Nanobody swaps against a STAS-like domain from Bacillales

The target was a STAS-like domain-containing protein from Bacillales, possibly one domain of a longer chain. The site combined exposed strands, neighbouring loops and a largely hydrophobic surface between helices. All structures and outcomes were computed, and none was measured in an experiment.

Target sequence: MDGRLLIVKDEVDSISFNRDGDVIFDLIFSAFKRNEKVIVSFEDIYAVNTSFVNSAFIELLEFFSFEEIMKNLKFINSTKQINSTIIKRFKTEVAEKEKLQTT

Starting nanobody: EVQLVESGGGLVQPGGSLRLSCAASGRTSSIYAMAWFRQAPGQEREFVAGIVGSLGITLYADSVRGRFTNSRDNSKNTLYLQMNSLRAEDTAVYYCAADTDGGGWFVEEPSGYDYWGQGTLVTVSS

Predicted structure:
Amino acid sequence: MDGRLLIVKDEVDSISFNRDGDVIFDLIFSAFKRNEKVIVSFEDIYAVNTSFVNSAFIELLEFFSFEEIMKNLKFINSTKQINSTIIKRFKTEVAEKEKLQTT
Amino acid sequence: EVQLVESGGGLVQPGGSLRLSCAASGRTSSIYAMAWFRQAPGQEREFVAGIVGSLGITLYADSVRGRFTNSRDNSKNTLYLQMNSLRAEDTAVYYCAADTDGGGWFVEEPSGYDYWGQGTLVTVSS
């Protein structure tokens, strides 16, 4: 299965708003529906905020399992700040969804 | 599953060159990414270079950019690392790693890889 390269800086003018994340989400969602992996490049981007991460990546949990997202999404040209923000948001959201399923 | 065997390490003078090879065998059609990491004594494993996907997207750590070249020969399932302008700080055990579908998200992180070679020692010394 081949990956599709998605260069964030080429797809959006900024990464400050939910709308910027929605563009990235739509591209990933479309690729996943075609059984394609996505390689997300943060070239020339050194930090992200939670609004962007929520819109771009966390919203995928409404349509795909965490396991599916982990298998089909890869990140390159990232920073420690970007990595930790993505990890923290996914961990929190997965834990919250598990609480709702068990209560 | 997948076995990785590194070769090409050795002793070289500063400014010299070495070419490392990583031969992959087993279920190699499942390999999505391959990378080189290195570890000096008392240090954590450090990303050196990687190749991702069928397009062969190459990545380099800033410390080796312009000096090292990563390449892949798909017909031989072999990853190469051409190391030029070697420096004393390049001294380390170099590991080849492969990601199939069980690795993590971040290609520059060791946790992104589920198969590892045994390592090959590179010593840069006058």
């Amino acid at each position: 299965m081949d990956g599709r390269l998605l260069i964030v800086k080429d797809e959006v003018d900024s990464i400050s708003f939910n709308r910027d994340g929605d563009v990235i989400f739509d591209l990933i969602f479309s690729a996943f529906k075609r059984n394609e992996k996505v390689i997300v490049s943060f070239e020339d981007i050194y930090a992200v905020n939670t609004s962007f991460v929520n819109s771009a990546f966390i919203e995928l949990l409404e349509f795909f399992s965490f396991e599916e997202i982990m298998k089909n999404l890869k990140f390159i040209n990232s920073t420690k700040q970007i990595n930790s923000t993505i990890i923290k948001r996914f961990k929190t959201e997965v834990a919250e969804k598990e609480k709702l399923q068990t209560t | 599953e997948v076995q990785l065997v590194e070769s090409g390490g050795g002793l070289v003078q500063p400014g010299g060159s070495l070419r490392l090879s990583c031969a992959a065998s087993g279920r190699t059609s499942s390999i999505y990414a391959m990378a080189w990491f290195r570890q000096a004594p008392g240090q954590e494993r450090e990303f050196v270079a990687g190749i991702v996907g069928s397009l062969g997207i190459t990545l380099y750590a800033d410390s080796v950019r312009g000096r090292f070249t990563n390449s892949r020969d798909n017909s031989k399932n072999t990853l190469y690392l051409q190391m030029n302008s070697l420096r004393a700080e390049d001294t380390a055990v170099y590991y080849c790693a492969a990601d199939t579908d069980g690795g993590g998200w971040f290609v520059e992180e060791p946790s992104g890889y589920d198969y590892w070679g045994q390592g090959t020692l590179v010593t840069v010394s006058s």

Numbering ran sequentially along each chain, without an antibody scheme. In the starting model, the nanobody's CDR3 loop lay along the target strand carrying Lys74, Phe75 and Ile76, while CDR1 and CDR2 met target Lys37, Ile39, Leu5 and Asp2. All swaps were in the nanobody, and each trial was compared with the baseline, the best design up to that point.

Trial 1, p.Tyr32Phe + p.Asp101Tyr + p.Val107Ser, was predicted to impair binding severely. Tyr32 in CDR1 had rested against target Lys37 and Lys74. In CDR3, Asp101 had grazed target Lys71, and Val107 had paired its backbone with Phe75 while touching Ile76. Serine offers less hydrophobic surface and favors strands less than valine, but the variant could not be placed reliably and no single swap could be blamed.

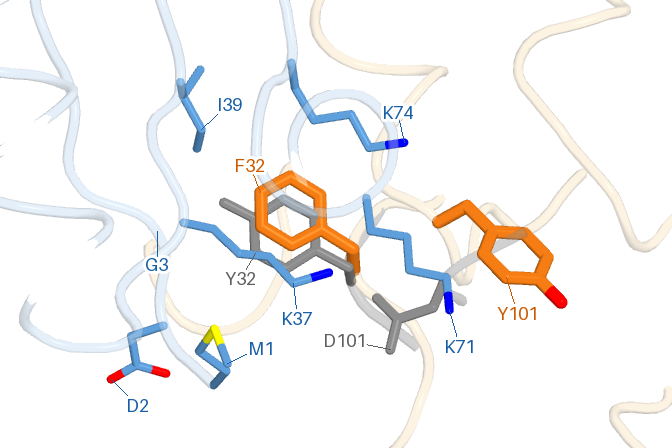
The p.Tyr32Phe + p.Asp101Tyr swaps laid onto the earlier pose, with old side chains gray, new ones orange and target residues, including Lys37, Lys71 and Lys74, blue. The close-ups each come from a single predicted structure, whose polar contacts are dashed; the discussion ignores those that don't recur across predictions.

Trial 2 made p.Gly104Gln in CDR3, and the modelled interaction got weaker. Both residues formed a backbone hydrogen bond to target Lys74, so the contacts did not explain the loss. Glycine may have allowed a backbone shape that glutamine adopts less easily.

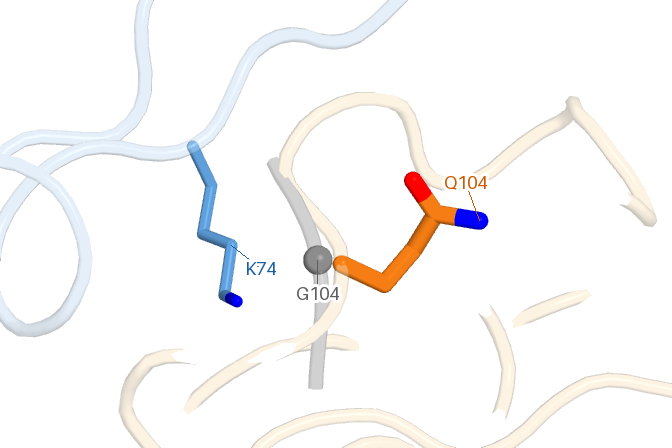
The p.Gly104Gln swap beside target Lys74.

For p.Ile57Trp in trial 3, the predicted effect was strongly negative. Ile57 in CDR2 had leaned on target Leu5, whereas the tryptophan variant found no dependable binding position. The indole was probably too bulky for this small hydrophobic contact.

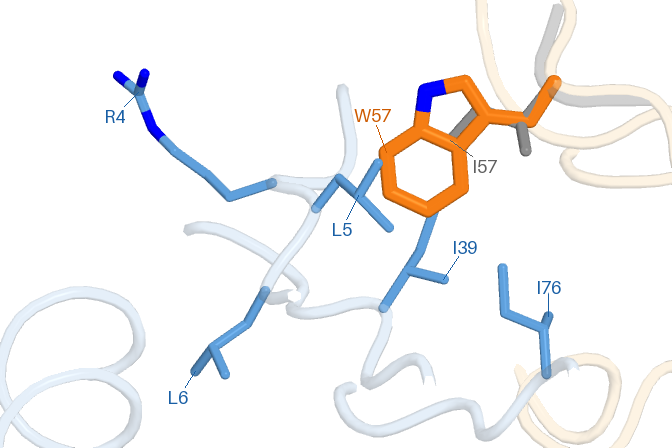
The p.Ile57Trp swap laid onto the earlier pose, near target Leu5, Ile39 and Ile76.

With p.Phe106Tyr, trial 4 was predicted to bind far worse. Phe106 in CDR3 had nestled among target Phe75, Asn83, Ile86 and Ile87, and the variant's placement became uncertain. Tyrosine adds only a hydroxyl, which suggested that this mostly nonpolar pocket lacked either the room or a hydrogen-bond partner for it.

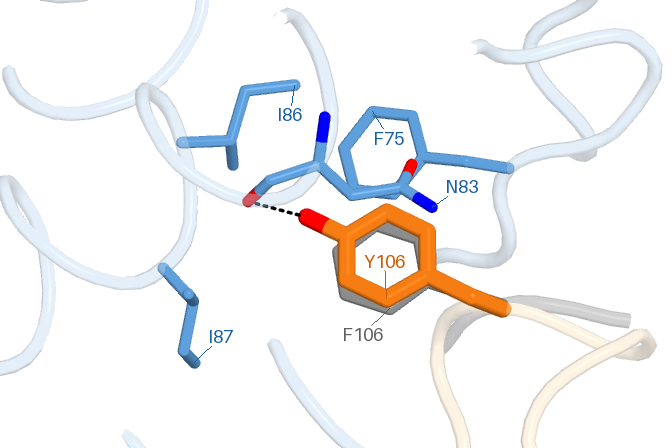
The p.Phe106Tyr swap among target Phe75, Asn83, Ile86 and Ile87.

Trial 5 combined p.Tyr32Asn + p.Gly104Lys + p.Phe106Tyr, and the modelled interaction got much weaker. No trustworthy arrangement emerged. The swaps removed the ring lying against target Lys37 and Lys74, put a positive charge near Lys74 and returned the hydroxyl to the pocket by Ile86. Since Tyr106 alone had caused a large predicted loss, little could be learned about the other two.

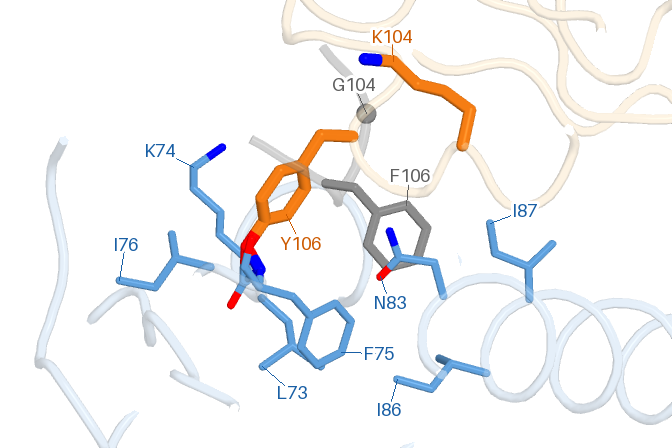
The p.Phe106Tyr + p.Gly104Lys swaps near target Lys74, Phe75, Ile86 and Ile87.

Trial 6, p.Phe106Met, was also predicted to impair binding greatly. The model no longer settled on a convincing complex. Methionine is hydrophobic but flexible and lacks a flat face, so the pocket by target Phe75 and Ile87 appeared to need the shape of a phenyl ring as well as its nonpolar character.

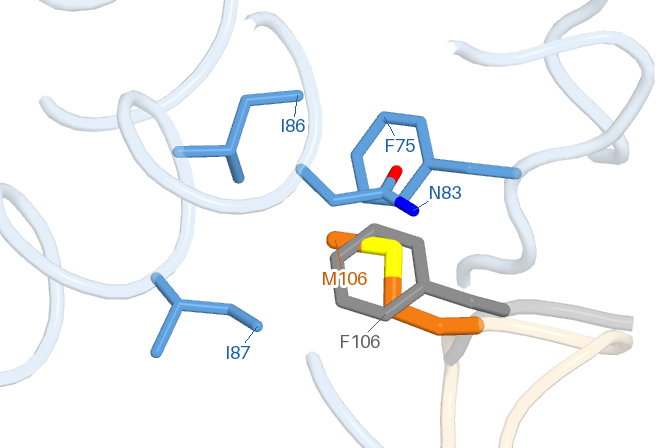
The p.Phe106Met swap among target Phe75, Asn83, Ile86 and Ile87.

In trial 7, p.Asp101Val had a large negative predicted effect. Aspartate had only brushed target Lys71, yet the valine variant could not be positioned with confidence. So faint a contact hardly explained this. A branched hydrophobic residue may have disturbed the shape of CDR3.

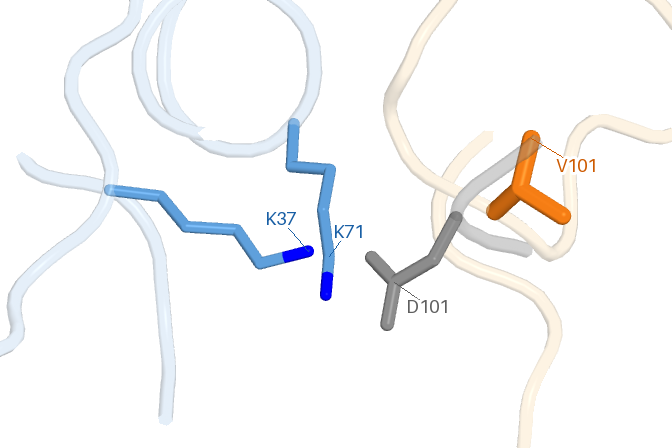
The p.Asp101Val swap near target Lys37 and Lys71.

Trial 8 made p.Trp105Phe in CDR3, and the modelled interaction got much stronger. Tryptophan had contacted target Phe66, Met70, Phe75, Ile86 and Phe90. Phenylalanine gave up Ile86, kept the others and reached Ile69, Leu73 and Ile87, while the backbone pairing with Phe75 held. Nanobody Gly103 also gained a backbone hydrogen bond to target Lys74. The smaller ring probably seated more snugly between helices and strand. This design became the baseline.

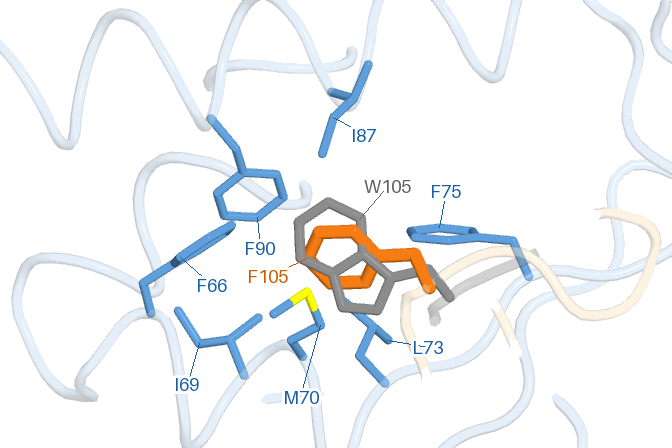
The p.Trp105Phe swap among target Phe66, Ile69, Met70, Leu73, Phe75, Ile87 and Phe90.

Trial 9 repeated p.Gly104Gln on the Phe105 baseline and was predicted to bind much worse. Residue 104 kept its backbone bond to target Lys74, and nanobody Val107 now touched that lysine, but Gly103 lost its bond to it. This rearrangement fitted the idea that a side chain at 104 strained the loop.

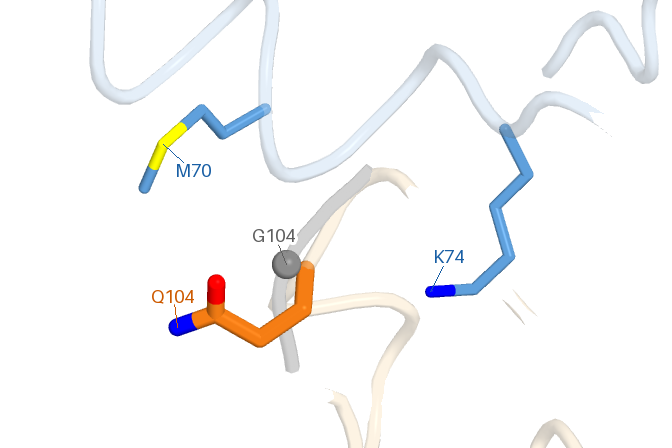
The p.Gly104Gln swap near target Met70 and Lys74.

The predicted effect of p.Gly102Glu, in trial 10, was negative. Neither residue at this CDR3 position made lasting contact with the target, and nanobody Asp101 even gained a salt bridge to target Lys37. The contacts left the decline unexplained, though lost loop flexibility was a possible cause.

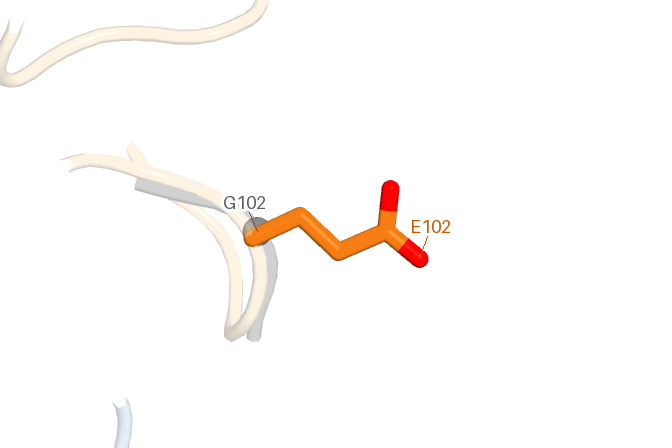
The p.Gly102Glu swap, with no target residue close enough to be drawn.

Trial 11, p.Tyr32Gln, left predicted binding about the same. Tyrosine had lain against target Lys37, Ile39 and Lys74. Glutamine instead touched Met1 and Lys37 and hydrogen-bonded to the latter, while nanobody Asp101 formed a salt bridge with Lys37. Polar contacts seemed to make up for the lost ring, but the baseline kept tyrosine.

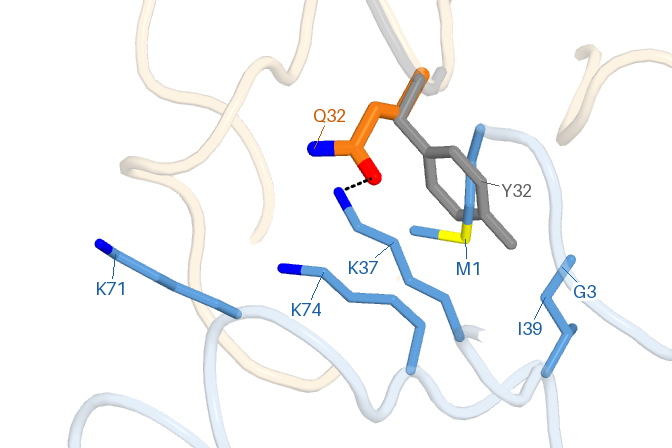
The p.Tyr32Gln swap near target Met1, Lys37, Ile39 and Lys74.

For p.Gly103Glu + p.Phe106Tyr + p.Glu108Leu in trial 12, the modelled interaction got far weaker. Gly103 had bonded to target Lys74, Phe106 had filled its pocket, and Glu108 had bonded to the backbone of target Asn77, which a leucine side chain cannot do. The variant had no reliable placement. Tyr106 might have sufficed to cause this, leaving the other swaps unresolved.

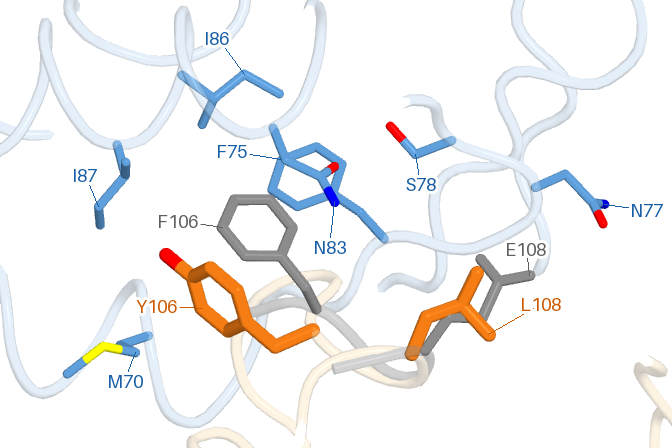
The p.Phe106Tyr + p.Glu108Leu swaps laid onto the earlier pose, near target Phe75, Asn77, Ser78, Asn83 and Ile87.

Trial 13, p.Glu108Asn in CDR3, was predicted to improve binding. Glutamate's hydrogen bond to the backbone of target Asn77 gave way to bonds from asparagine to the Ser78 backbone and to Asn83. Nanobody Glu109 also came to rest against Asn83. A short neutral amide, able to both donate and accept hydrogen bonds, apparently suited this polar rim. Asn108 joined Phe105 in the baseline.

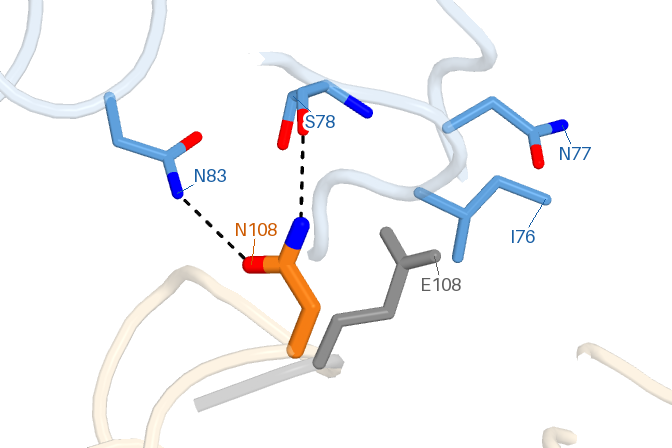
The p.Glu108Asn swap near target Asn77, Ser78 and Asn83.

With p.Phe105Leu in trial 14, the modelled interaction was essentially unchanged. Leucine retained the backbone pairing with target Phe75 and the hydrophobic contacts except Ile87, while nanobody Gly103 lost its bond to target Lys74. This pocket thus seemed to care more about size and hydrophobicity than aromaticity. Phe105 stayed.

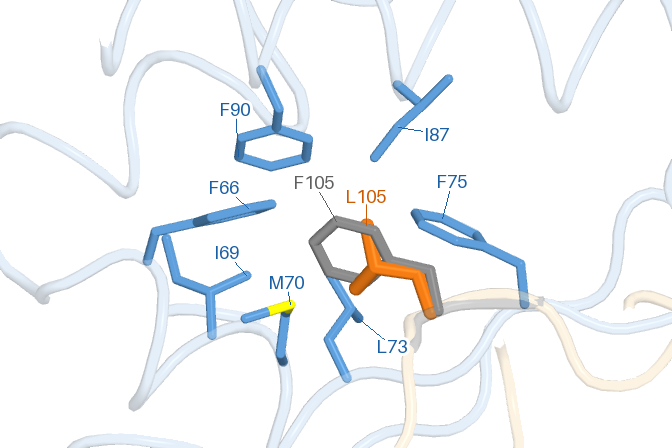
The p.Phe105Leu swap among target Phe66, Met70, Leu73, Phe75, Ile87 and Phe90.

Trial 15 introduced p.Leu59Arg in CDR2 and was predicted to bind far worse. Leucine had sat against target Ile76. Arginine kept that contact and added a hydrogen bond to Asn77, so the contacts alone did not account for the result. Partly burying a charge beside isoleucine may have cost more than the new bond returned.

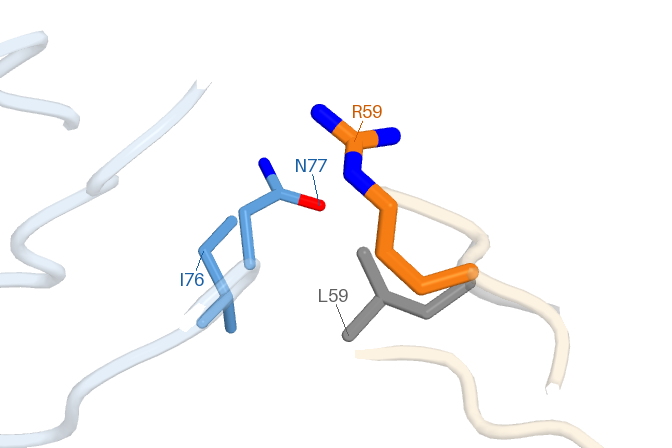
The p.Leu59Arg swap beside target Ile76 and Asn77.

In trial 16, p.Tyr32Phe + p.Asp101Gly + p.Asp114Asn had a positive predicted effect. Phe32 kept tyrosine's contacts with target Lys37, Ile39 and Lys74 and added Gly3. Gly101 only skimmed target Lys71, which aspartate had rested against, and residue 114 in CDR3 had no steady target contact in either form. Closer packing at 32 or a freer loop at 101 could have helped, but none of the swaps was tested alone. All three were carried forward.

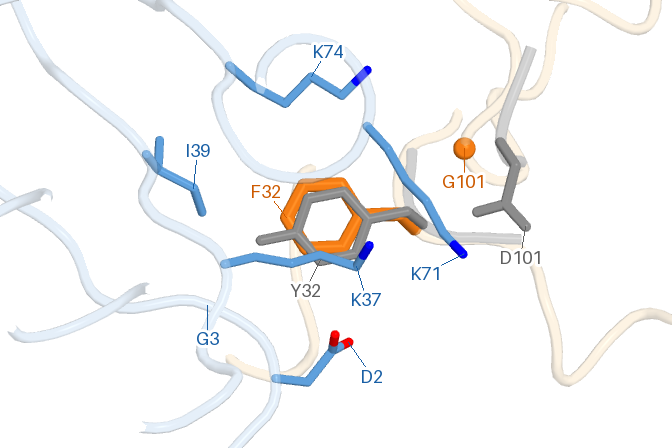
The p.Tyr32Phe + p.Asp101Gly swaps near target Gly3, Lys37, Ile39, Lys71 and Lys74.

The best design overall was that of trial 16, carrying p.Tyr32Phe + p.Asp101Gly + p.Trp105Phe + p.Glu108Asn + p.Asp114Asn. It was predicted to bind far better than the starting nanobody, and its interface was modelled with confidence.

Final nanobody: EVQLVESGGGLVQPGGSLRLSCAASGRTSSIFAMAWFRQAPGQEREFVAGIVGSLGITLYADSVRGRFTNSRDNSKNTLYLQMNSLRAEDTAVYYCAADTGGGGFFVNEPSGYNYWGQGTLVTVSS

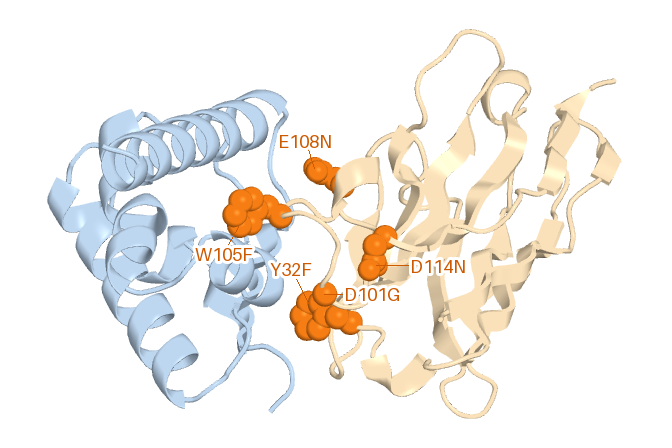
The whole final complex, with the target pale blue, the nanobody pale orange and the side chains that differ from the start as orange spheres.

The predictions favored a CDR3 that paired with the backbone of target Phe75 through residues 105 and 107 and filled the adjoining hydrophobic pockets. Position 105 did best with phenylalanine or leucine, and less well with the larger tryptophan. Position 106 favored phenylalanine over both tyrosine and methionine. At 108, a short amide reaching target Ser78 and Asn83 was preferred. Nanobody Asp99, never varied, supplied a salt bridge to target Lys74.

Around that core, the predictions favored glycine at 102 and 104 and moderately sized aliphatic residues at 57 and 59, against target Leu5 and Ile76. Position 32 accepted a ring or glutamine, and 101 accepted aspartate or, alongside other swaps, glycine. The choices to avoid were valine at 101, tryptophan at 57, arginine at 59 and long side chains at 102 or 104, even where the model showed an extra hydrogen bond or salt bridge.